Interviewer: What is the target, and where does the binder sit?

Designer: It is a cytochrome c oxidase subunit from Sauria, or possibly one domain of it. The site spans a helical surface rich in aromatic side chains and an adjoining loop, with charged residues around the edge. All structures and binding effects here come from computation, and none is an experimental measurement.

Interviewer: The target sequence is: MSEAIKSKIENYKTAPFDSRFPNQNQTRGCWQNYLDFHRCEKAMNTKGSDPYVCQWYKKVYSSLCPSFWVDNWDELRDNGCFPGKI

The starting minibinder, 93 residues long, is: SPEAEAEAERTLEEVMFQLMMLMVDLVARLEGMPEKAKAAKRFMKRIFRALKREDFREVIRLLRELMRRFPEASRRMVEDAIRNLQRIIRLRQ

Predicted structure:
């Protein structure tokens, strides 16, 4: 489990941020890591496992996502309006 | 079929992403109109609640109403989302 997560993280390397390049992969990376974090936490809590292993997803999305997006997504989750299985 | 359901689920995840991007784009286009931006966010919450229920026909109806009420919304982003929603409906028939 954690080795597969670490391998995925090690293979997830992007060029330094540069606003002149299209940010499509970084935008999708932001979204996917936000989802992965919350899905990971839910899965670990359901199993009674330590959710600390999920924290790398949070570090990645905090680096990639504009705070405005995260604030809006968190609000949707808090209000029960977030679509998907989180 | 299992293949059709897997494709519908992948398409649904794409719709979630598309609608999240539509919301932040619309709010950005309403810079300088904070009350209208607030109303747009409330309308988007109606859309997300319908999507969470998987009421895809209602999501399509609301997206078309969004374009009428908020002409600032990107027509291309709305139409792209509608096409994917229609695909999900077909895949689950």
């Amino acid at each position: 489990m954690s080795e597969a997560i670490k391998s995925k993280i090690e293979n997830y390397k992007t060029a330094p941020f540069d606003s002149r390049f299209p940010n499509q992969n970084q935008t999708r990376g932001c979204w996917q890591n936000y989802l992965d974090f919350h899905r990971c936490e839910k899965a670990m809590n359901t199993k009674g496992s330590d959710p600390y292993v999920c924290q790398w997803y949070k570090k990645v999305y905090s680096s990639l996502c504009p705070s405005f997006w995260v604030d809006n997504w968190d609000e949707l989750r808090d209000n029960g309006c977030f679509p998907g299985k989180i | 079929s299992p293949e059709a359901e897997a494709e519908a689920e992948r398409t649904l995840e794409e719709v979630m992403f598309q609608l999240m991007m539509l919301m932040v784009d619309l709010v950005a286009r309403l810079e300088g109109m904070p009350e209208k931006a607030k109303a747009a966010k409330r309308f988007m919450k109606r859309i997300f609640r319908a999507l969470k229920r998987e009421d895809f026909r209602e999501v399509i109806r609301l997206l078309r109403e969004l374009m009428r009420r908020f002409p600032e919304a990107s027509r291309r982003m709305v139409e792209d989302a509608i096409r994917n929603l229609q695909r999900i409906i077909r895949l689950r028939q």

Its first two helices face the target, and every mutation is in the binder. What does p.Val27Leu do?

Designer: Val27, on the first helix, rests against target Phe68. The mutation is predicted to stabilize the complex, so this design becomes the parent sequence, the running best on which the next is built. Leucine keeps the Phe68 contact, perhaps fitting better with its longer reach. Binder Met21 gains target Trp73, while binder Val24 leaves Phe68.

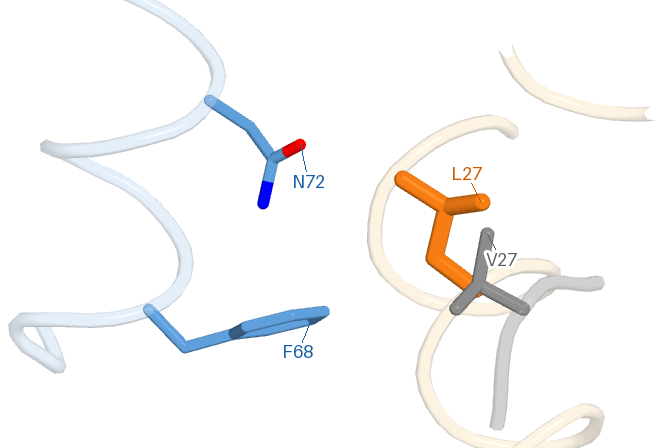
p.Val27Leu near target Phe68 and Asn72, with the old side chain gray, the new one orange and target residues blue. Each close-up shows one of several predicted models, with close polar atoms joined by dashes; the description keeps to bonds found in a majority of the models.

Interviewer: What about p.Phe17Arg with p.Leu27His?

Designer: Phe17 lies against target Thr27, Arg28 and Trp31, and Leu27 against target Phe68. The design scores far below the parent sequence, and no reliable bound arrangement emerges. Making two hydrophobic contacts polar is a plausible cause, though their shares cannot be separated.

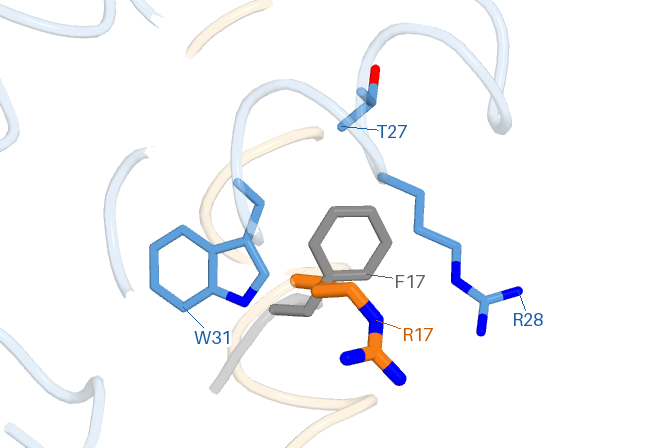
p.Phe17Arg beside target Thr27, Arg28 and Trp31.

Interviewer: And p.Met20Leu with p.Lys41Asn?

Designer: Met20 nestles among target Trp31, Trp73, Leu76, Phe82 and Pro83. Lys41, on the second helix, hydrogen-bonds to target Asn72 and forms a salt bridge with Glu75. The pair is predicted to be severely damaging, and the binder's placement becomes uncertain. Branched leucine may fit poorly, or short, neutral asparagine may fail to replace lysine.

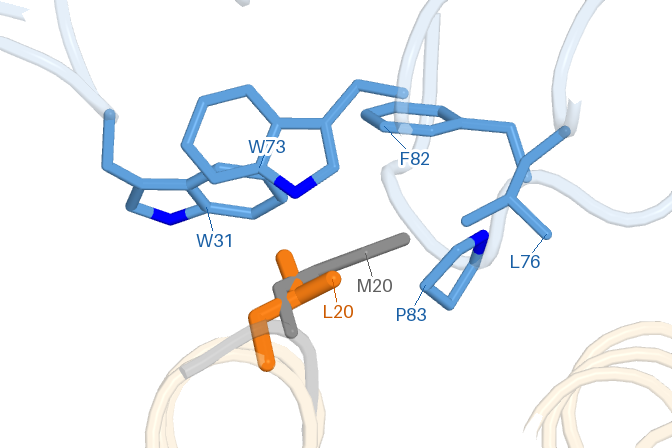
p.Met20Leu among target Trp31, Trp73, Leu76, Phe82 and Pro83.

Interviewer: How do p.Glu14Asp and p.Phe17Asn fare together?

Designer: Glu14 forms a salt bridge with target Arg28, which binder Phe17 also touches. The combination is computed to be highly unfavorable. There is no dependable structure to inspect, but losing the ring while shortening the acid could loosen this end of the interface.

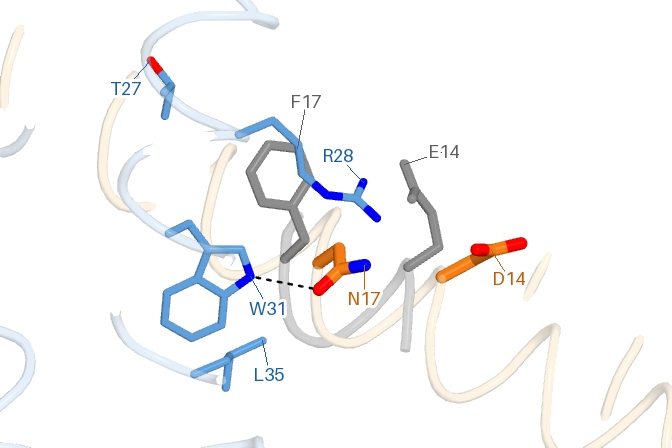
p.Glu14Asp and p.Phe17Asn near target Thr27, Arg28, Trp31 and Leu35.

Interviewer: What if p.Glu14Asp comes with p.Lys52Glu?

Designer: Glu14 pairs with target Arg28, and Lys52 hydrogen-bonds to the backbone of target Gly80. This design is predicted to destabilize the complex greatly. Asp14 retains the salt bridge, but Glu52 finds no lasting partner. Glutamate cannot donate a hydrogen bond to a backbone carbonyl, which may explain part of the loss.

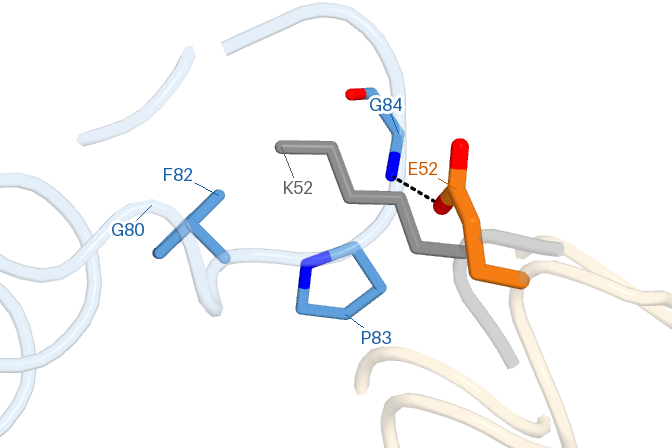
p.Lys52Glu beside target Gly80, Phe82, Pro83 and Gly84.

Interviewer: What happens with p.Leu27Met?

Designer: Leu27 touches target Phe68, and its replacement scores below the parent sequence. Methionine makes no persistent contact, binder Met21 and Val24 lose target Trp73, and binder Met23 loses target Leu76. A more flexible chain may settle less readily against the ring.

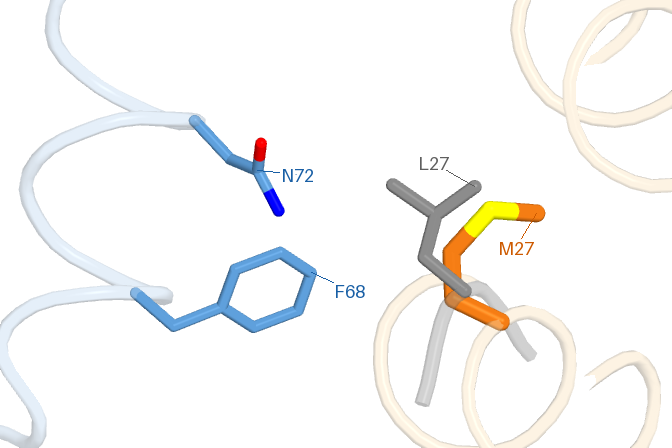
p.Leu27Met near target Phe68 and Asn72.

Interviewer: And p.Phe48Tyr, on the second helix?

Designer: Phe48 covers target Leu76, Cys81 and Pro83. The mutation is predicted to be advantageous and joins the parent sequence. Tyrosine keeps those partners. Binder Glu9 and Met16 gain target Lys85, and binder Lys52 settles against target Gly80, although binder Met20 loses target Leu76, Phe82 and Pro83. The hydroxyl may favor a different seating against the loop.

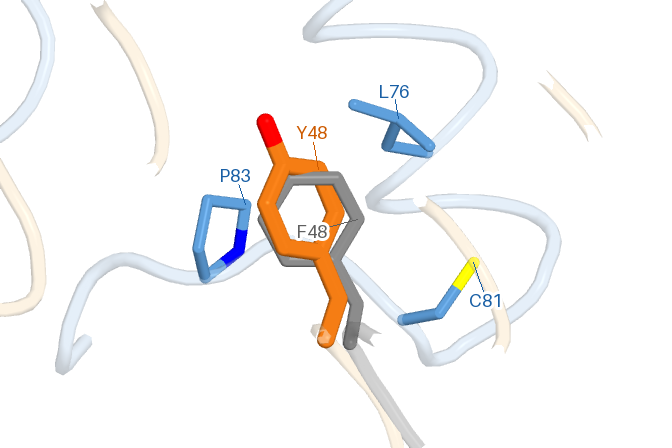
p.Phe48Tyr beside target Leu76, Cys81 and Pro83.

Interviewer: What do p.Phe17Tyr and p.Lys52Tyr do?

Designer: Phe17 meets target Thr27, Arg28 and Trp31. Lys52 now touches target Gly80 and Cys81 and bonds to the Phe82 backbone. Together the mutations are computed to be strongly unfavorable. Tyr17 keeps the same neighbors, whereas Tyr52 has no stable contact. That suggests the lost loop attachment matters, but the hydroxyl at 17 could also be costly.

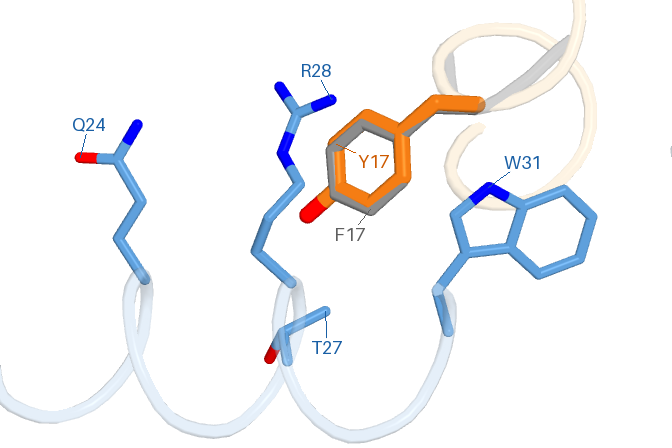
p.Phe17Tyr near target Gln24, Thr27, Arg28 and Trp31.

Interviewer: What about p.Phe17Asn alone?

Designer: It removes the ring lying across target Thr27, Arg28 and Trp31, and the design scores far below the parent sequence. The binder cannot be placed with confidence. This single mutation isolates the position's importance: small, polar asparagine probably cannot replace a broad hydrophobic face.

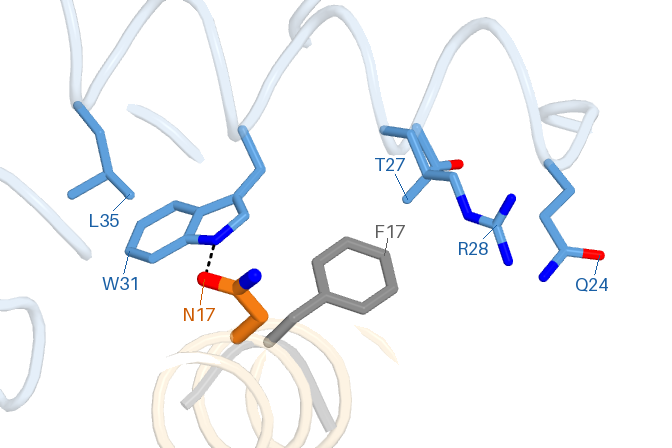
p.Phe17Asn beside target Thr27, Arg28, Trp31 and Leu35.

Interviewer: How does p.Val24Asn fare?

Designer: Val24 leans on target Trp69, and the mutation is predicted to destabilize the complex. Asparagine still touches that ring. Binder Met20 regains target Leu76, Phe82 and Pro83, while binder Lys52 slips off target Gly80. The likely cost is burying an amide without a hydrogen-bond partner.

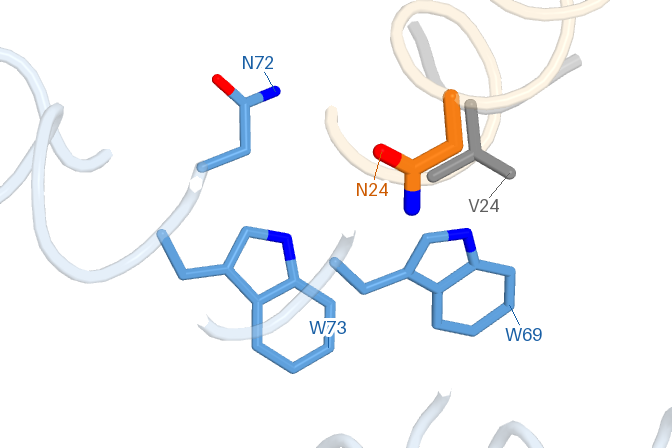
p.Val24Asn near target Trp69, Asn72 and Trp73.

Interviewer: And p.Glu13Asp?

Designer: Glu13 forms a salt bridge with target Arg39. Shortening it is predicted to be damaging. Aspartate has no steady partner, presumably for lack of reach, and binder Lys52 loses its bond to the target Phe82 backbone.

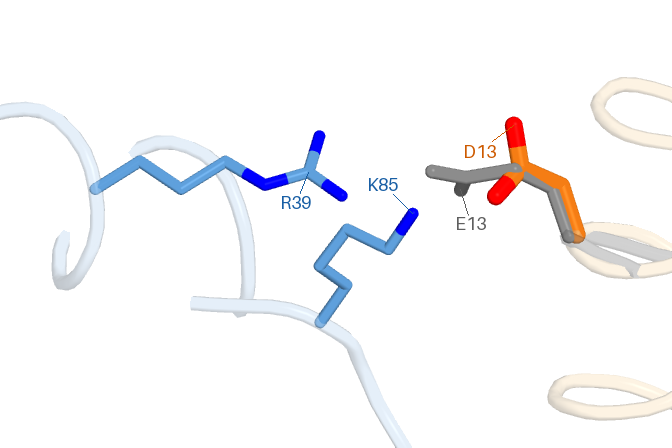
p.Glu13Asp with target Arg39 and Lys85.

Interviewer: What does p.Glu14Asp do by itself?

Designer: Glu14 pairs with target Arg28, and the mutation is computed to be unfavorable. That bridge survives, but the one between binder Lys45 and target Glu75 disappears. Holding the arginine with a shorter side chain may shift the binder.

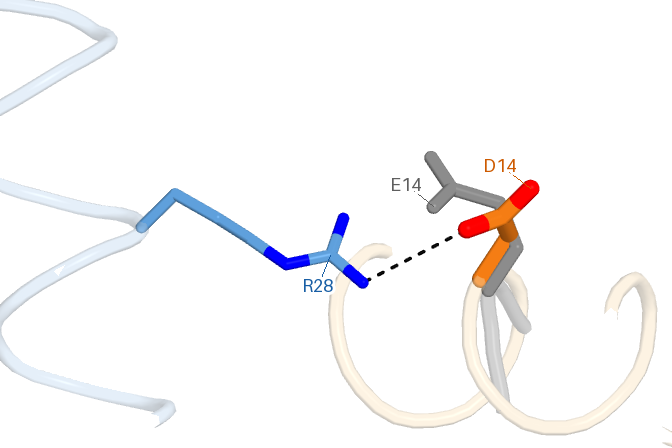
p.Glu14Asp beside target Arg28.

Interviewer: What about p.Lys41Glu with p.Leu51Glu?

Designer: Lys41 engages target Asn72 and Glu75, while Leu51 only grazes target Pro83. The design is predicted to destabilize the complex severely. Glu41 just brushes Asn72, and Glu51 remains marginal. The bridges from binder Glu9 and Lys45 to target Lys85 and Glu75, respectively, also go. Repulsion from Glu75 is plausible, though neither mutation is isolated.

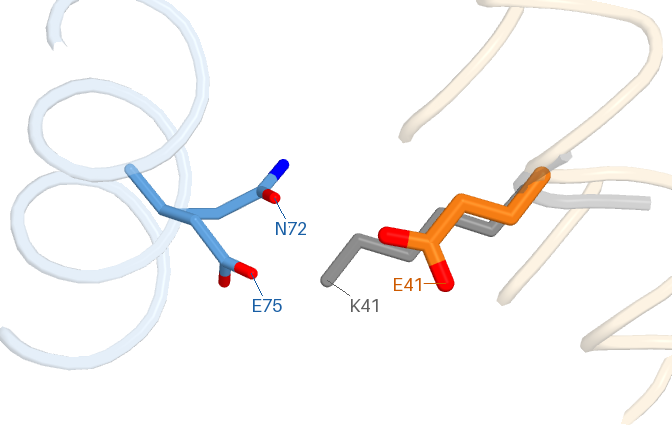
p.Lys41Glu near target Asn72 and Glu75.

Interviewer: How does p.Tyr48Asn compare?

Designer: Tyr48 spans target Leu76, Cys81 and Pro83. With asparagine, the design scores below the parent sequence. Asn48 keeps Pro83 and hydrogen-bonds to the Cys81 backbone but loses Leu76. Binder Arg49 replaces Lys52 against target Cys81, and binder Lys45 loses target Glu75. The new bond apparently cannot repay the lost hydrophobic coverage.

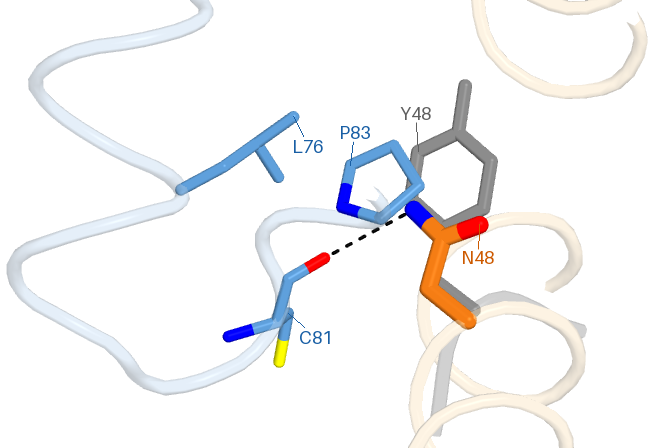
p.Tyr48Asn beside target Leu76, Cys81 and Pro83.

Interviewer: And p.Met20Gln?

Designer: Met20 now sits against target Trp31 and Trp73. Glutamine is predicted to be highly damaging. Yet it keeps both contacts and hydrogen-bonds to Trp73, while binder Met21 gains target Trp69 and binder Met23 gains target Leu76. The contacts do not explain the result; stripping water from the amide may be the cost.

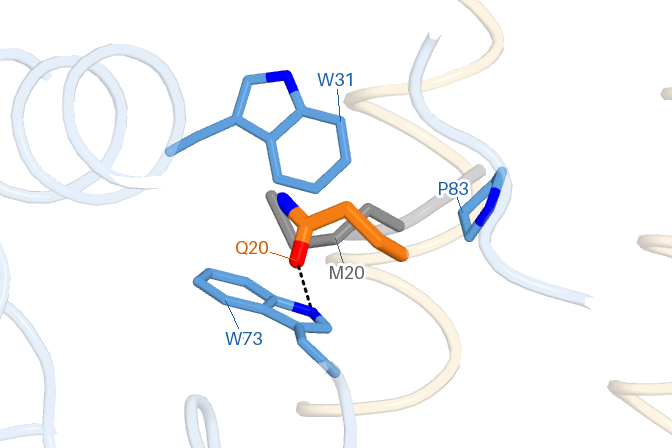
p.Met20Gln among target Trp31, Trp73 and Pro83.

Interviewer: What happens with p.Met20Gly and p.Met23Tyr?

Designer: Met20 touches those same tryptophans, and Met23 only skims target Asn72. The design scores above the parent sequence, so both mutations carry forward. The Gly20 backbone hydrogen-bonds to target Trp73, and Tyr23 lies against target Asn72 and Leu76. Binder Met21 gains target Trp69 and Trp73, and binder Val24 also gains Trp73, although contacts with target Arg39 and Lys85 are lost. Glycine may let the helix approach more closely while tyrosine fills space alongside, but neither can be credited alone.

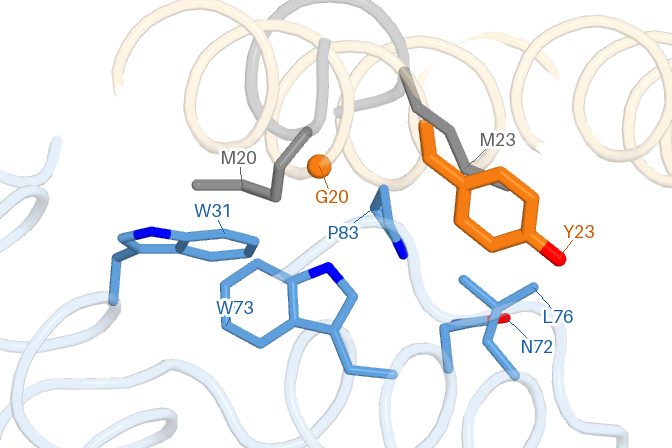
p.Met20Gly and p.Met23Tyr among target Trp31, Asn72, Trp73, Leu76 and Pro83.

Interviewer: What does p.Glu14Tyr do?

Designer: Glu14 still pairs with target Arg28. The design scores about level with the parent sequence, which stays unchanged. Tyrosine lies along the arginine, and binder Glu13 regains target Arg39, perhaps offsetting the lost salt bridge.

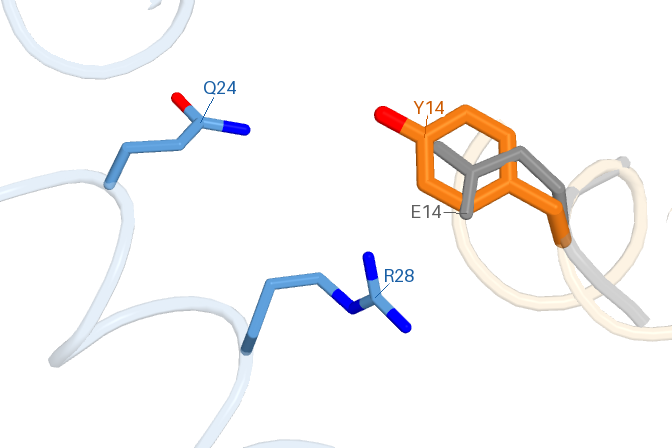
p.Glu14Tyr near target Gln24 and Arg28, with the old binder overlaid on the new pose.

Interviewer: And p.Val24Phe?

Designer: Val24 contacts target Trp69 and Trp73. Phenylalanine is predicted to be tolerated, with no clear gain, and is not kept. It adds target Phe68 and Asn72, and some contacts form elsewhere. However, binder Gly20 loses its hydrogen bond, Tyr23 its contact with target Leu76, and binder Lys41 its salt bridge, so the changes may cancel.

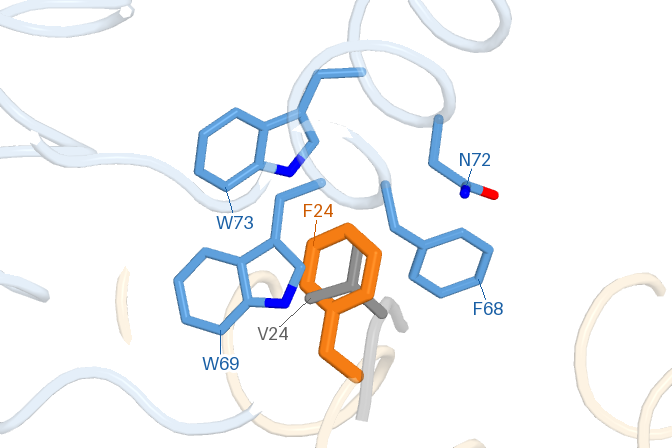
p.Val24Phe among target Phe68, Trp69, Asn72 and Trp73.

Interviewer: How does p.Tyr48Leu fare?

Designer: Tyr48 now rests on target Leu76 and Pro83. The mutation is computed to be roughly neutral, so tyrosine stays. Leucine touches both and adds Cys81, while binder Lys52 trades its hydrogen bond to target Gly80 for contact with Gly80 and Cys81. Hydrophobic coverage seems to matter more here than aromaticity.

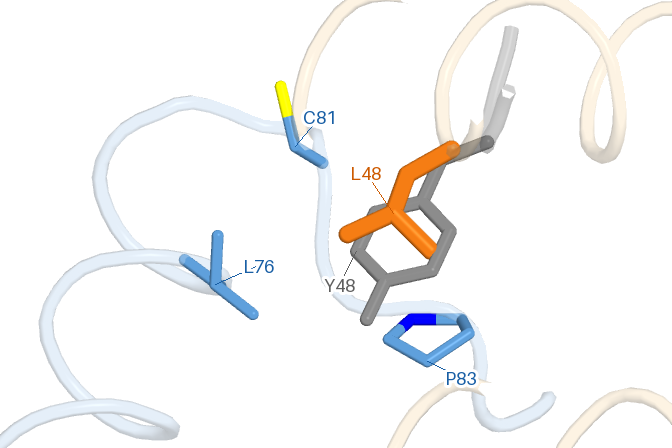
p.Tyr48Leu beside target Leu76, Cys81 and Pro83.

Interviewer: Which design is best overall?

Designer: The one carrying p.Met20Gly, p.Met23Tyr, p.Val27Leu and p.Phe48Tyr. It scores far above the start, and its interface is predicted with confidence. Its sequence is: SPEAEAEAERTLEEVMFQLGMLYVDLLARLEGMPEKAKAAKRFMKRIYRALKREDFREVIRLLRELMRRFPEASRRMVEDAIRNLQRIIRLRQ

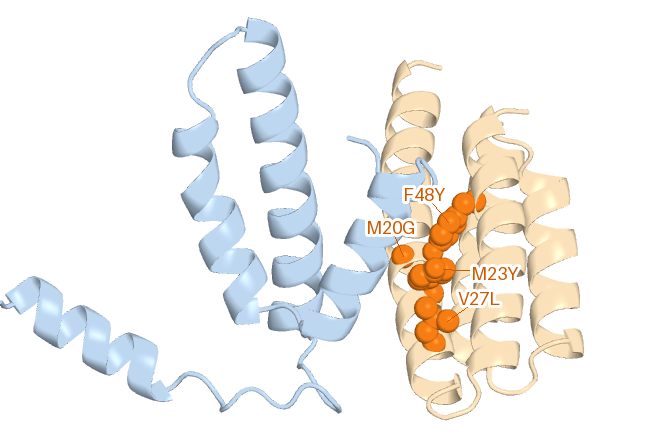
The final complex, with the target pale blue, the binder pale orange and side chains that differ from the start as orange spheres.

Interviewer: What does this target want from a binder?

Designer: The predictions favor a first helix with a largely hydrophobic face: Phe17 against target Thr27, Arg28 and Trp31, Met21 and valine or phenylalanine at 24 against target Trp69 and Trp73, and Leu27 against target Phe68. They also favor binder Gly20 and Tyr23 as a pair. At the edge, glutamate scores above aspartate at 13 and 14, and tyrosine is tolerated at 14.

On the second helix, they favor tyrosine or leucine at 48, over target Leu76 and Pro83. Lysines at 41 and 52 appear to suit target Glu75 and the loop backbone, though that evidence comes from paired mutations.

They argue against amides at binder positions 17, 20, 24 and 48, even where a new hydrogen bond forms, and against methionine at 27. More tentatively, they advise against reversing the charge of those lysines.